Side-chain swaps in a minibinder against a DUF5648 domain

The binder covered a surface of a DUF5648 domain-containing protein from Actinomycetes where strands, helices and loops brought aromatic, aliphatic and charged side chains together. The binder itself had 63 residues, forming two helices and a C-terminal tail. All structures and binding outcomes here were predictions, with no experimental measurements behind them.

Target sequence: MFYPLNTWWNAQRLDNVTTGDLRQEEMAAAAGYGYVRREGWLLQSPPSPGTARLELFWNQARQDNASFATAEGIASAYSAGYVHVDTGGYVYTSQVPGTIPLYQFWSAARQDNVLAATPRTIDAARSAGYVLIRIEGYVIEKPLEP

Starting binder: MSKKELRKLEKKALKFLRSLLDLAESPGLSEKEKRAILSLYERAMMKIFDFFEEEEEKFEDEF

In silico complex, binder last:
């Protein structure tokens, strides 16, 4: 089963949150985030070989929601004072057919992380002055239909 | 529609999706009945987020 990886935005906080289930979407909407677009698709349980979980973190001082799936990204989050909030679905750890890279972008001016996989979100992040930090994983671009 | 109206609609739509998931978890359902409700949930979710994406495309990206 797949679940959409959705991005949400709160202009008052200057914060993006990327959600991977309905609970996270309900919390985002309740906190004043508005829906932006789908970036791709996550795999759900049970885990497949060559996948890692997308882990949601929060930094109170920065007012930043950020998600990571790589050991480097998770270590960076803890080093920067983020706390783990929730565990999401699965991303591939290397590119396989049907997947696209999930890029981690960062803005020091906004103190904000954003995940981007679609060309529109990548272009928007670059135009807003975010810089590419790493690839967190690979998400399904279009789920296969039976 | 305005952004304010769209945000209200998003909250209503998430409540609807929640009610479908809650229904699928009702005690006494067969596995076939549970799968049917979850299939409806998935189709509704897809339509709802497709609609929100289409409406959001009418505004400039904020970030």

Each trial applied one or more swaps to the baseline, the best binder found up to that point, and was compared with it.

Trial 1. E56N+E57D changed two glutamates in the binder's second helix: Glu56 had rested against target Val36, and Glu57 had grazed target Arg120. With this pair, the binder was predicted to bind more tightly, and it became the baseline. Asn56 packed against target Tyr35 and hydrogen-bonded to its backbone, while Asp57 formed salt bridges with target Arg37 and Arg120. The shorter side chains probably placed their polar groups better, though their contributions were not separated.

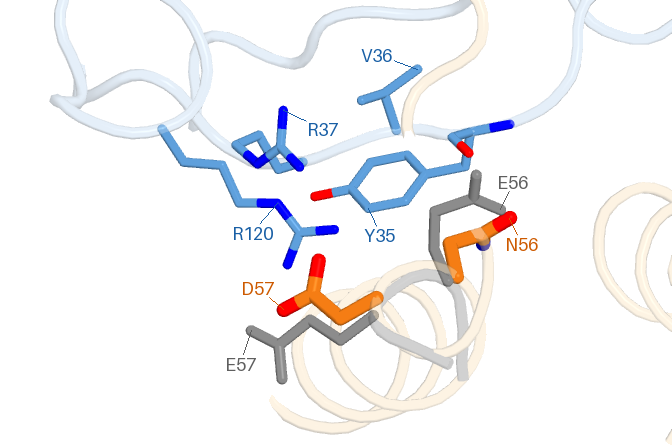
E56N+E57D beside target Tyr35, Val36, Arg37 and Arg120, with old side chains gray, new ones orange and target residues blue. In every panel, a dashed line is a polar contact in that particular model; the text goes by what most predictions agree on, which may be fewer bonds.

Trial 2. E10W+L14N+E62R replaced Glu10, hydrogen-bonded to the backbone of target Tyr35; Leu14, lying against target Leu22, Glu25 and Glu26; and Glu62, hydrogen-bonded to target Trp9. The variant was predicted to associate far less readily than the baseline. No reliable bound arrangement emerged, so new contacts could not be assigned. Losing both a hydrogen bond and a nonpolar contact from the first helix may have unseated it.

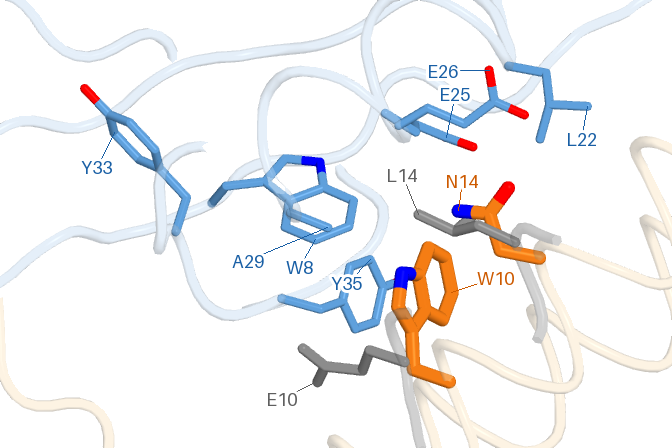
E10W and L14N near target Leu22, Glu25, Glu26 and Tyr35.

Trial 3. E53K+D57S removed two acids: Glu53 had packed against target Arg37, and Asp57 had paired with target Arg37 and Arg120. Carrying both swaps, the binder was expected to bind like the baseline, which was retained. Lys53 lay against target Tyr35, and Ser57 made no lasting contact. Binder Glu62 picked up a salt bridge to target Arg37, perhaps offsetting the loss.

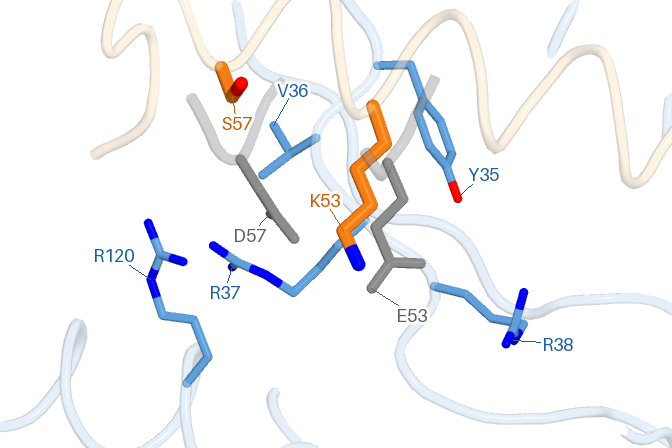
E53K+D57S near target Tyr35, Arg37 and Arg120.

Trial 4. M46V shortened a second-helix methionine that had touched target Trp41. With M46V in place, the modelled binder matched the baseline, and the swap was not kept. Val46 still reached the tryptophan, suggesting that a smaller nonpolar side chain sufficed.

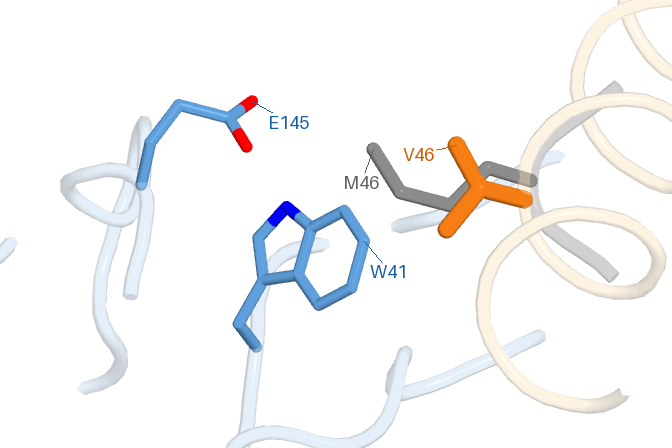
M46V beside target Trp41 and Glu145.

Trial 5. D50E lengthened an acid that had formed a salt bridge with target Arg38. With this swap, the binder was predicted to bind about as tightly as before, and the baseline stood. Glu50 had no persistent partner on the target, so the bridge probably contributed little, as is common for ion pairs exposed to water.

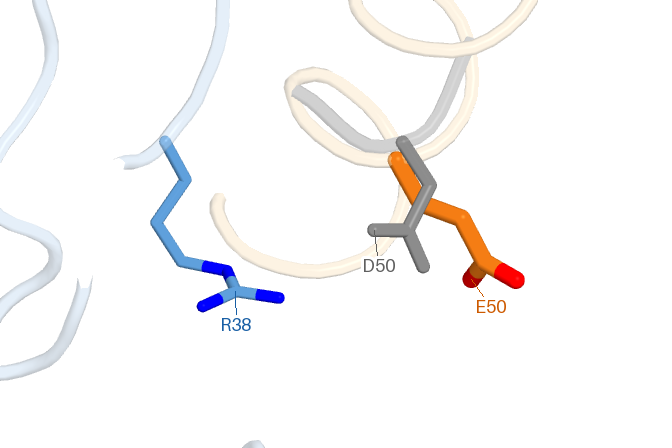
D50E beside target Arg38.

Trial 6. R18H+F49I+E62Q altered Arg18, salt-bridged to target Glu26; Phe49, which covered target Pro4, Asn6, Glu25 and Tyr35; and Glu62, hydrogen-bonded to target Trp9. The variant was computed to associate less readily than the baseline. His18 made a hydrogen bond to target Glu26 in place of the bridge, Ile49 touched only target Pro4 and Arg38, and Gln62 held target Trp9 through a backbone hydrogen bond. Loss of the broad aromatic ring or of the ion pair could have accounted for the decline.

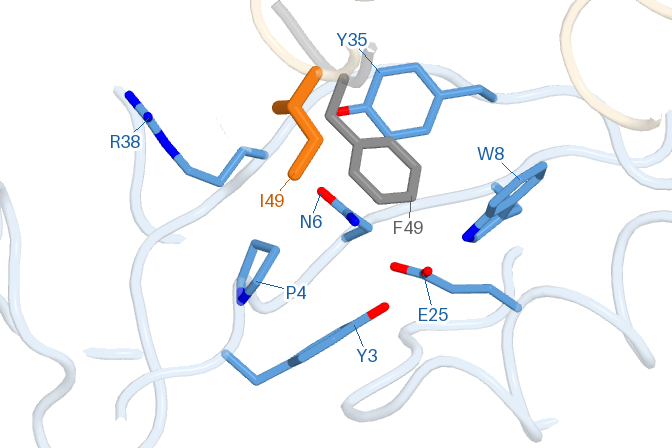
F49I among target Pro4, Asn6, Glu25, Tyr35 and Arg38.

Trial 7. L14I+F52W exchanged Leu14, which contacted target Leu22, Glu25 and Glu26, and Phe52, which leaned on target Tyr35. Carrying these swaps, the binder was predicted to bind far worse than the baseline. Ile14 kept both glutamate contacts but traded target Leu22 for Trp8, and Trp52 stayed on target Tyr35. These modest shifts did not explain so large a drop, although branching near the backbone at 14 or extra bulk at 52 may have fitted poorly.

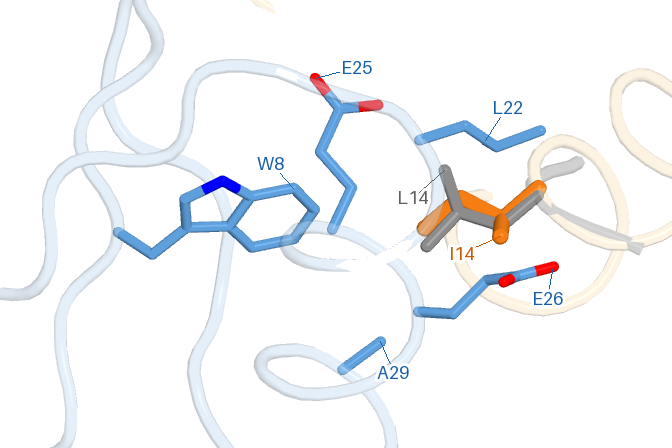
L14I among target Trp8, Leu22, Glu25 and Glu26.

Trial 8. N56W put a large aromatic residue where asparagine had packed against target Tyr35 and hydrogen-bonded to its backbone. With N56W in place, the binder was expected to match the baseline, so Asn56 stayed. Trp56 kept the packing without the hydrogen bond, while binder Arg7 gained a bond to the same backbone. The asparagine's bond thus seemed replaceable.

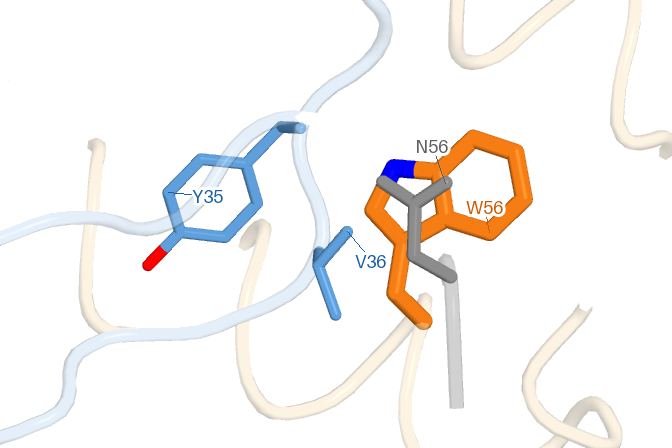
N56W beside target Tyr35 and Val36.

Trial 9. E62G removed the tail side chain that had packed against target Trp9 and hydrogen-bonded to it. With E62G, the binder was predicted to bind more tightly, and it became the new baseline. Gly62 only brushed the tryptophan, but neighbouring Phe63 gained a contact with target Tyr130. Glycine's backbone freedom may have let the tail settle more favorably, outweighing the few contacts lost here and elsewhere.

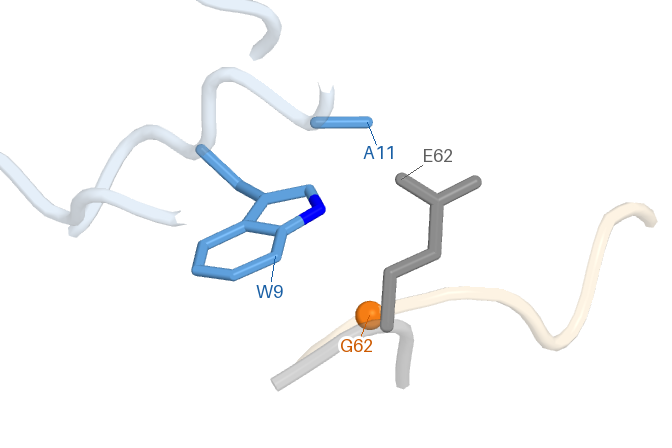
E62G beside target Trp9 and Ala11.

Trial 10. E42H+F52M+F63I replaced Glu42, which touched target Met1; Phe52, on target Tyr35; and the terminal Phe63, spread across target Trp9, Asn16, Val114, Ala124, Ala125 and Tyr130. The variant was predicted to associate more readily than the baseline, and all three swaps were carried forward. His42 had no stable contact, Met52 remained on target Tyr35, and Ile63 sat against target Ala124, Ala125 and Tyr130. Binder Asp61 gained salt bridges to target Arg37 and Arg120. A smaller terminal residue may have allowed that pairing, but no swap was tested alone.

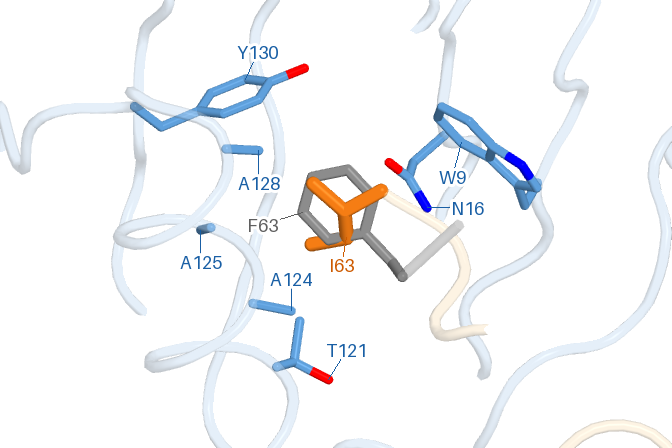
F63I among target Trp9, Asn16, Ala124, Ala125 and Tyr130.

Trial 11. M46V was applied to the updated baseline, in which Met46 still lay against target Trp41. Carrying it, the modelled binder bound like the baseline, and methionine was retained. Val46 touched target Trp41 and Pro146, again suggesting that either nonpolar side chain served.

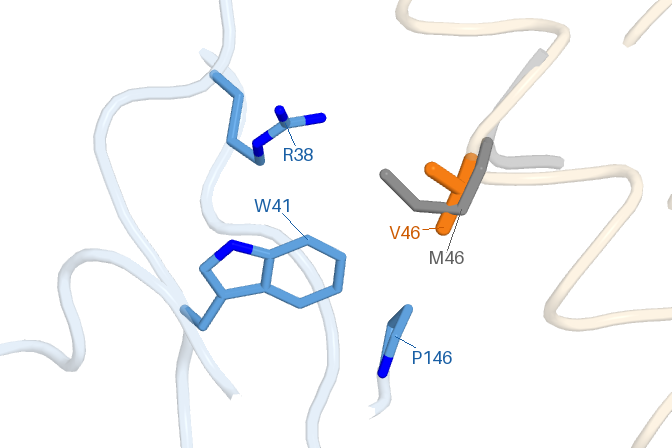
M46V near target Arg38, Trp41 and Pro146.

Trial 12. I63M substituted an unbranched side chain for the isoleucine on target Ala124, Ala125 and Tyr130. With I63M in place, the binder was predicted to match the baseline, which stayed unchanged. Met63 kept those contacts and added target Val114, while binder Gly62 lost a backbone hydrogen bond to target Asn16. The nonpolar patch apparently accommodated either shape.

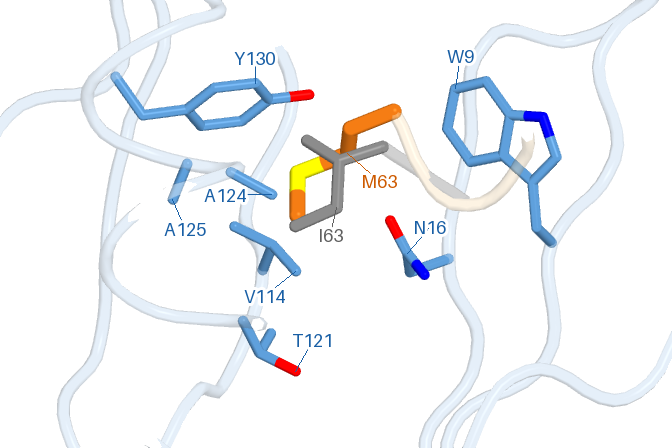
I63M among target Val114, Ala124, Ala125 and Tyr130.

Trial 13. K11W+L21Y+D61E changed Lys11, on target Ala29; Leu21, on target Leu22; and Asp61, bridged to target Arg37 and Arg120. With these swaps, the binder was expected to bind far less tightly. Trp11 covered target Ala29 and Ala30, but Tyr21 scarcely reached target Leu22, and Glu61 lost both bridges and only skimmed target Trp9. Charge alone evidently did not preserve the pairing, and the weakened leucine contact may have added to the cost.

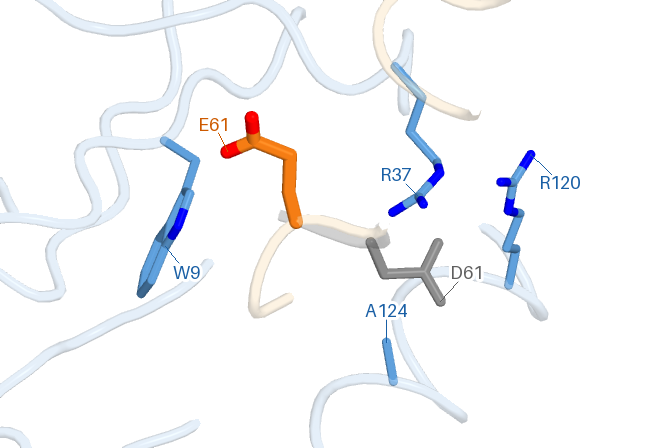
D61E near target Trp9, Arg37, Arg120 and Ala124.

Trial 14. R18K+N56M+D61K replaced Arg18, paired with target Glu26; Asn56, against target Tyr35; and Asp61, paired with target Arg37 and Arg120. The variant was computed to associate far less readily than the baseline. Lys18 kept a contact with target Leu22 but lost the bridge, and Met56 packed against target Tyr35 and Val36. Lys61 brought a positive charge close to both target arginines, so repulsion probably compounded the loss of three salt bridges.

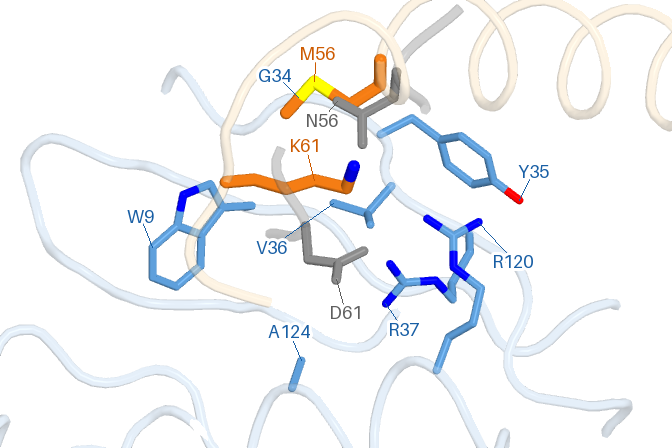
N56M and D61K near target Tyr35, Val36, Arg37 and Arg120.

Trial 15. R18E+D61H altered the binder's partner for target Glu26 together with its partner for target Arg37 and Arg120. Carrying both swaps, the binder was predicted to bind worse than the baseline. Glu18 faced the like-charged target Glu26, and His61 lay against target Trp9 and Val36 without salt bridges. Lost charge pairing was again a plausible cause, though the two sites could not be weighed separately.

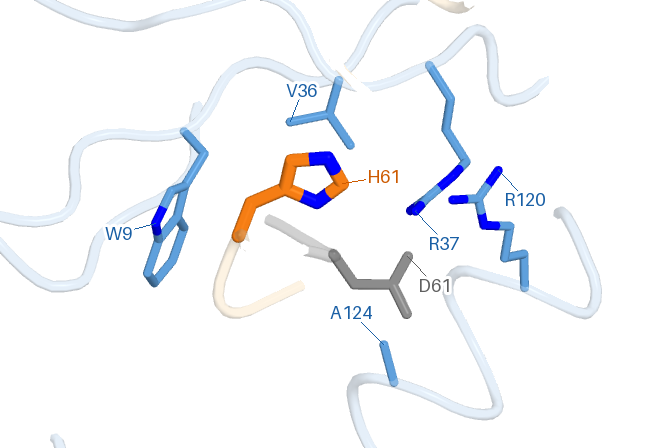
D61H near target Trp9, Val36, Arg37 and Arg120.

Trial 16. M52I+E53V+N56Y changed three second-helix residues that had all contacted target Tyr35, with Glu53 also touching target Arg37. With these in place, the modelled binder fell far short of the baseline. All three replacements still touched the tyrosine, but binder Glu10 lost both its packing and its hydrogen bond there. Two adjacent beta-branched residues, which suit helices poorly, may have combined with the bulky Tyr56 to disturb the fit.

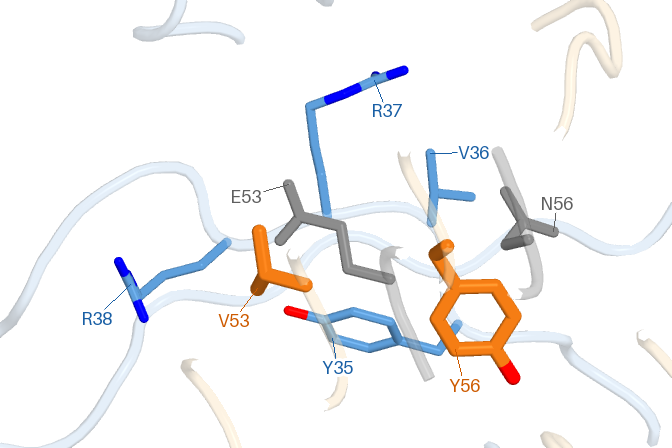
E53V and N56Y near target Tyr35, Val36, Arg37 and Arg38.

Trial 17. R7K+Y41N+E53S replaced Arg7, against target Gly34; Tyr41, in faint contact with target Tyr3 and Leu22; and Glu53, on target Tyr35 and Arg37. With this combination, the binder was predicted to bind less tightly. Lys7 only grazed target Tyr33 and Gly34, and Asn41 had no consistent contact. Ser53 left target Tyr35 but hydrogen-bonded to the backbone of target Arg38. Thinner packing from three smaller side chains was a possible reason.

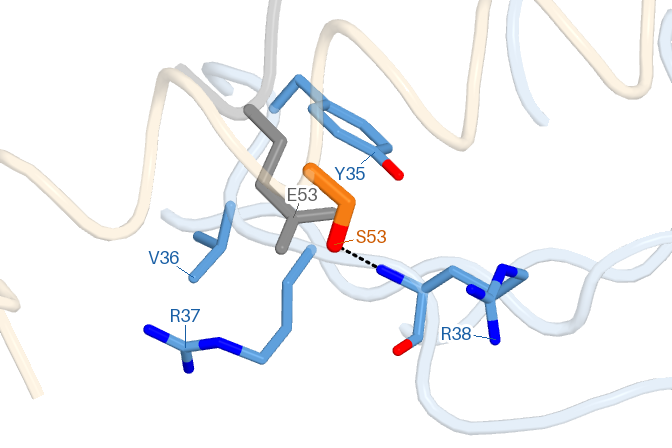
E53S near target Tyr35, Val36, Arg37 and Arg38.

The best design overall was the baseline established in trial 10, carrying E42H+F52M+E56N+E57D+E62G+F63I. It was predicted to bind far better than the starting binder, and its interface was modelled with confidence.

Final binder: MSKKELRKLEKKALKFLRSLLDLAESPGLSEKEKRAILSLYHRAMMKIFDFMEEENDKFEDGI

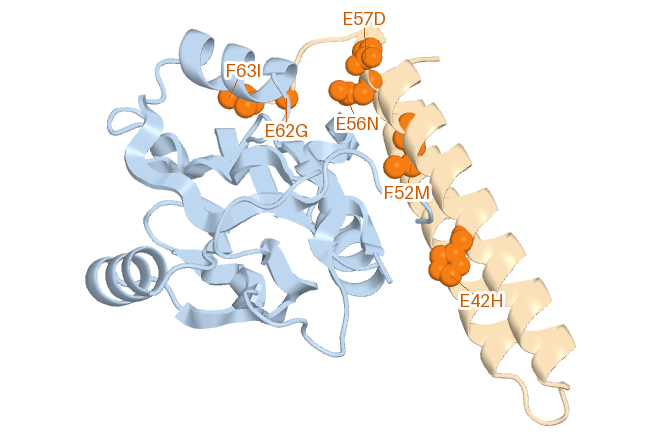
The final complex, with the target pale blue, the binder pale orange and side chains that differ from the start as orange spheres.

The predictions favored a binder that surrounded target Tyr35, with Glu10 hydrogen-bonded to its backbone and Phe49, Met52, Glu53 and Asn56 packed around it. On the first helix, they favored keeping Leu14 against target Glu25 and Glu26, Leu21 against target Leu22, and Arg18 paired with target Glu26. At the other end, they favored short acids facing the target's arginines, with Asp61 reaching Arg37 and Arg120 and the more dispensable Asp57 reaching Arg120. The tail fared best with glycine at 62 and isoleucine or methionine at 63, over target Ala124, Ala125 and Tyr130. Binder positions 46, 50 and 56 tolerated the single swaps tried.

The predictions disfavored variants that replaced Leu14, Arg18 or Asp61, put like charges beside target Glu26 or the arginine pair, shrank Phe49, or crowded target Tyr35 with several branched or bulky residues. Each of these changes came with other swaps, so the individual costs remained uncertain.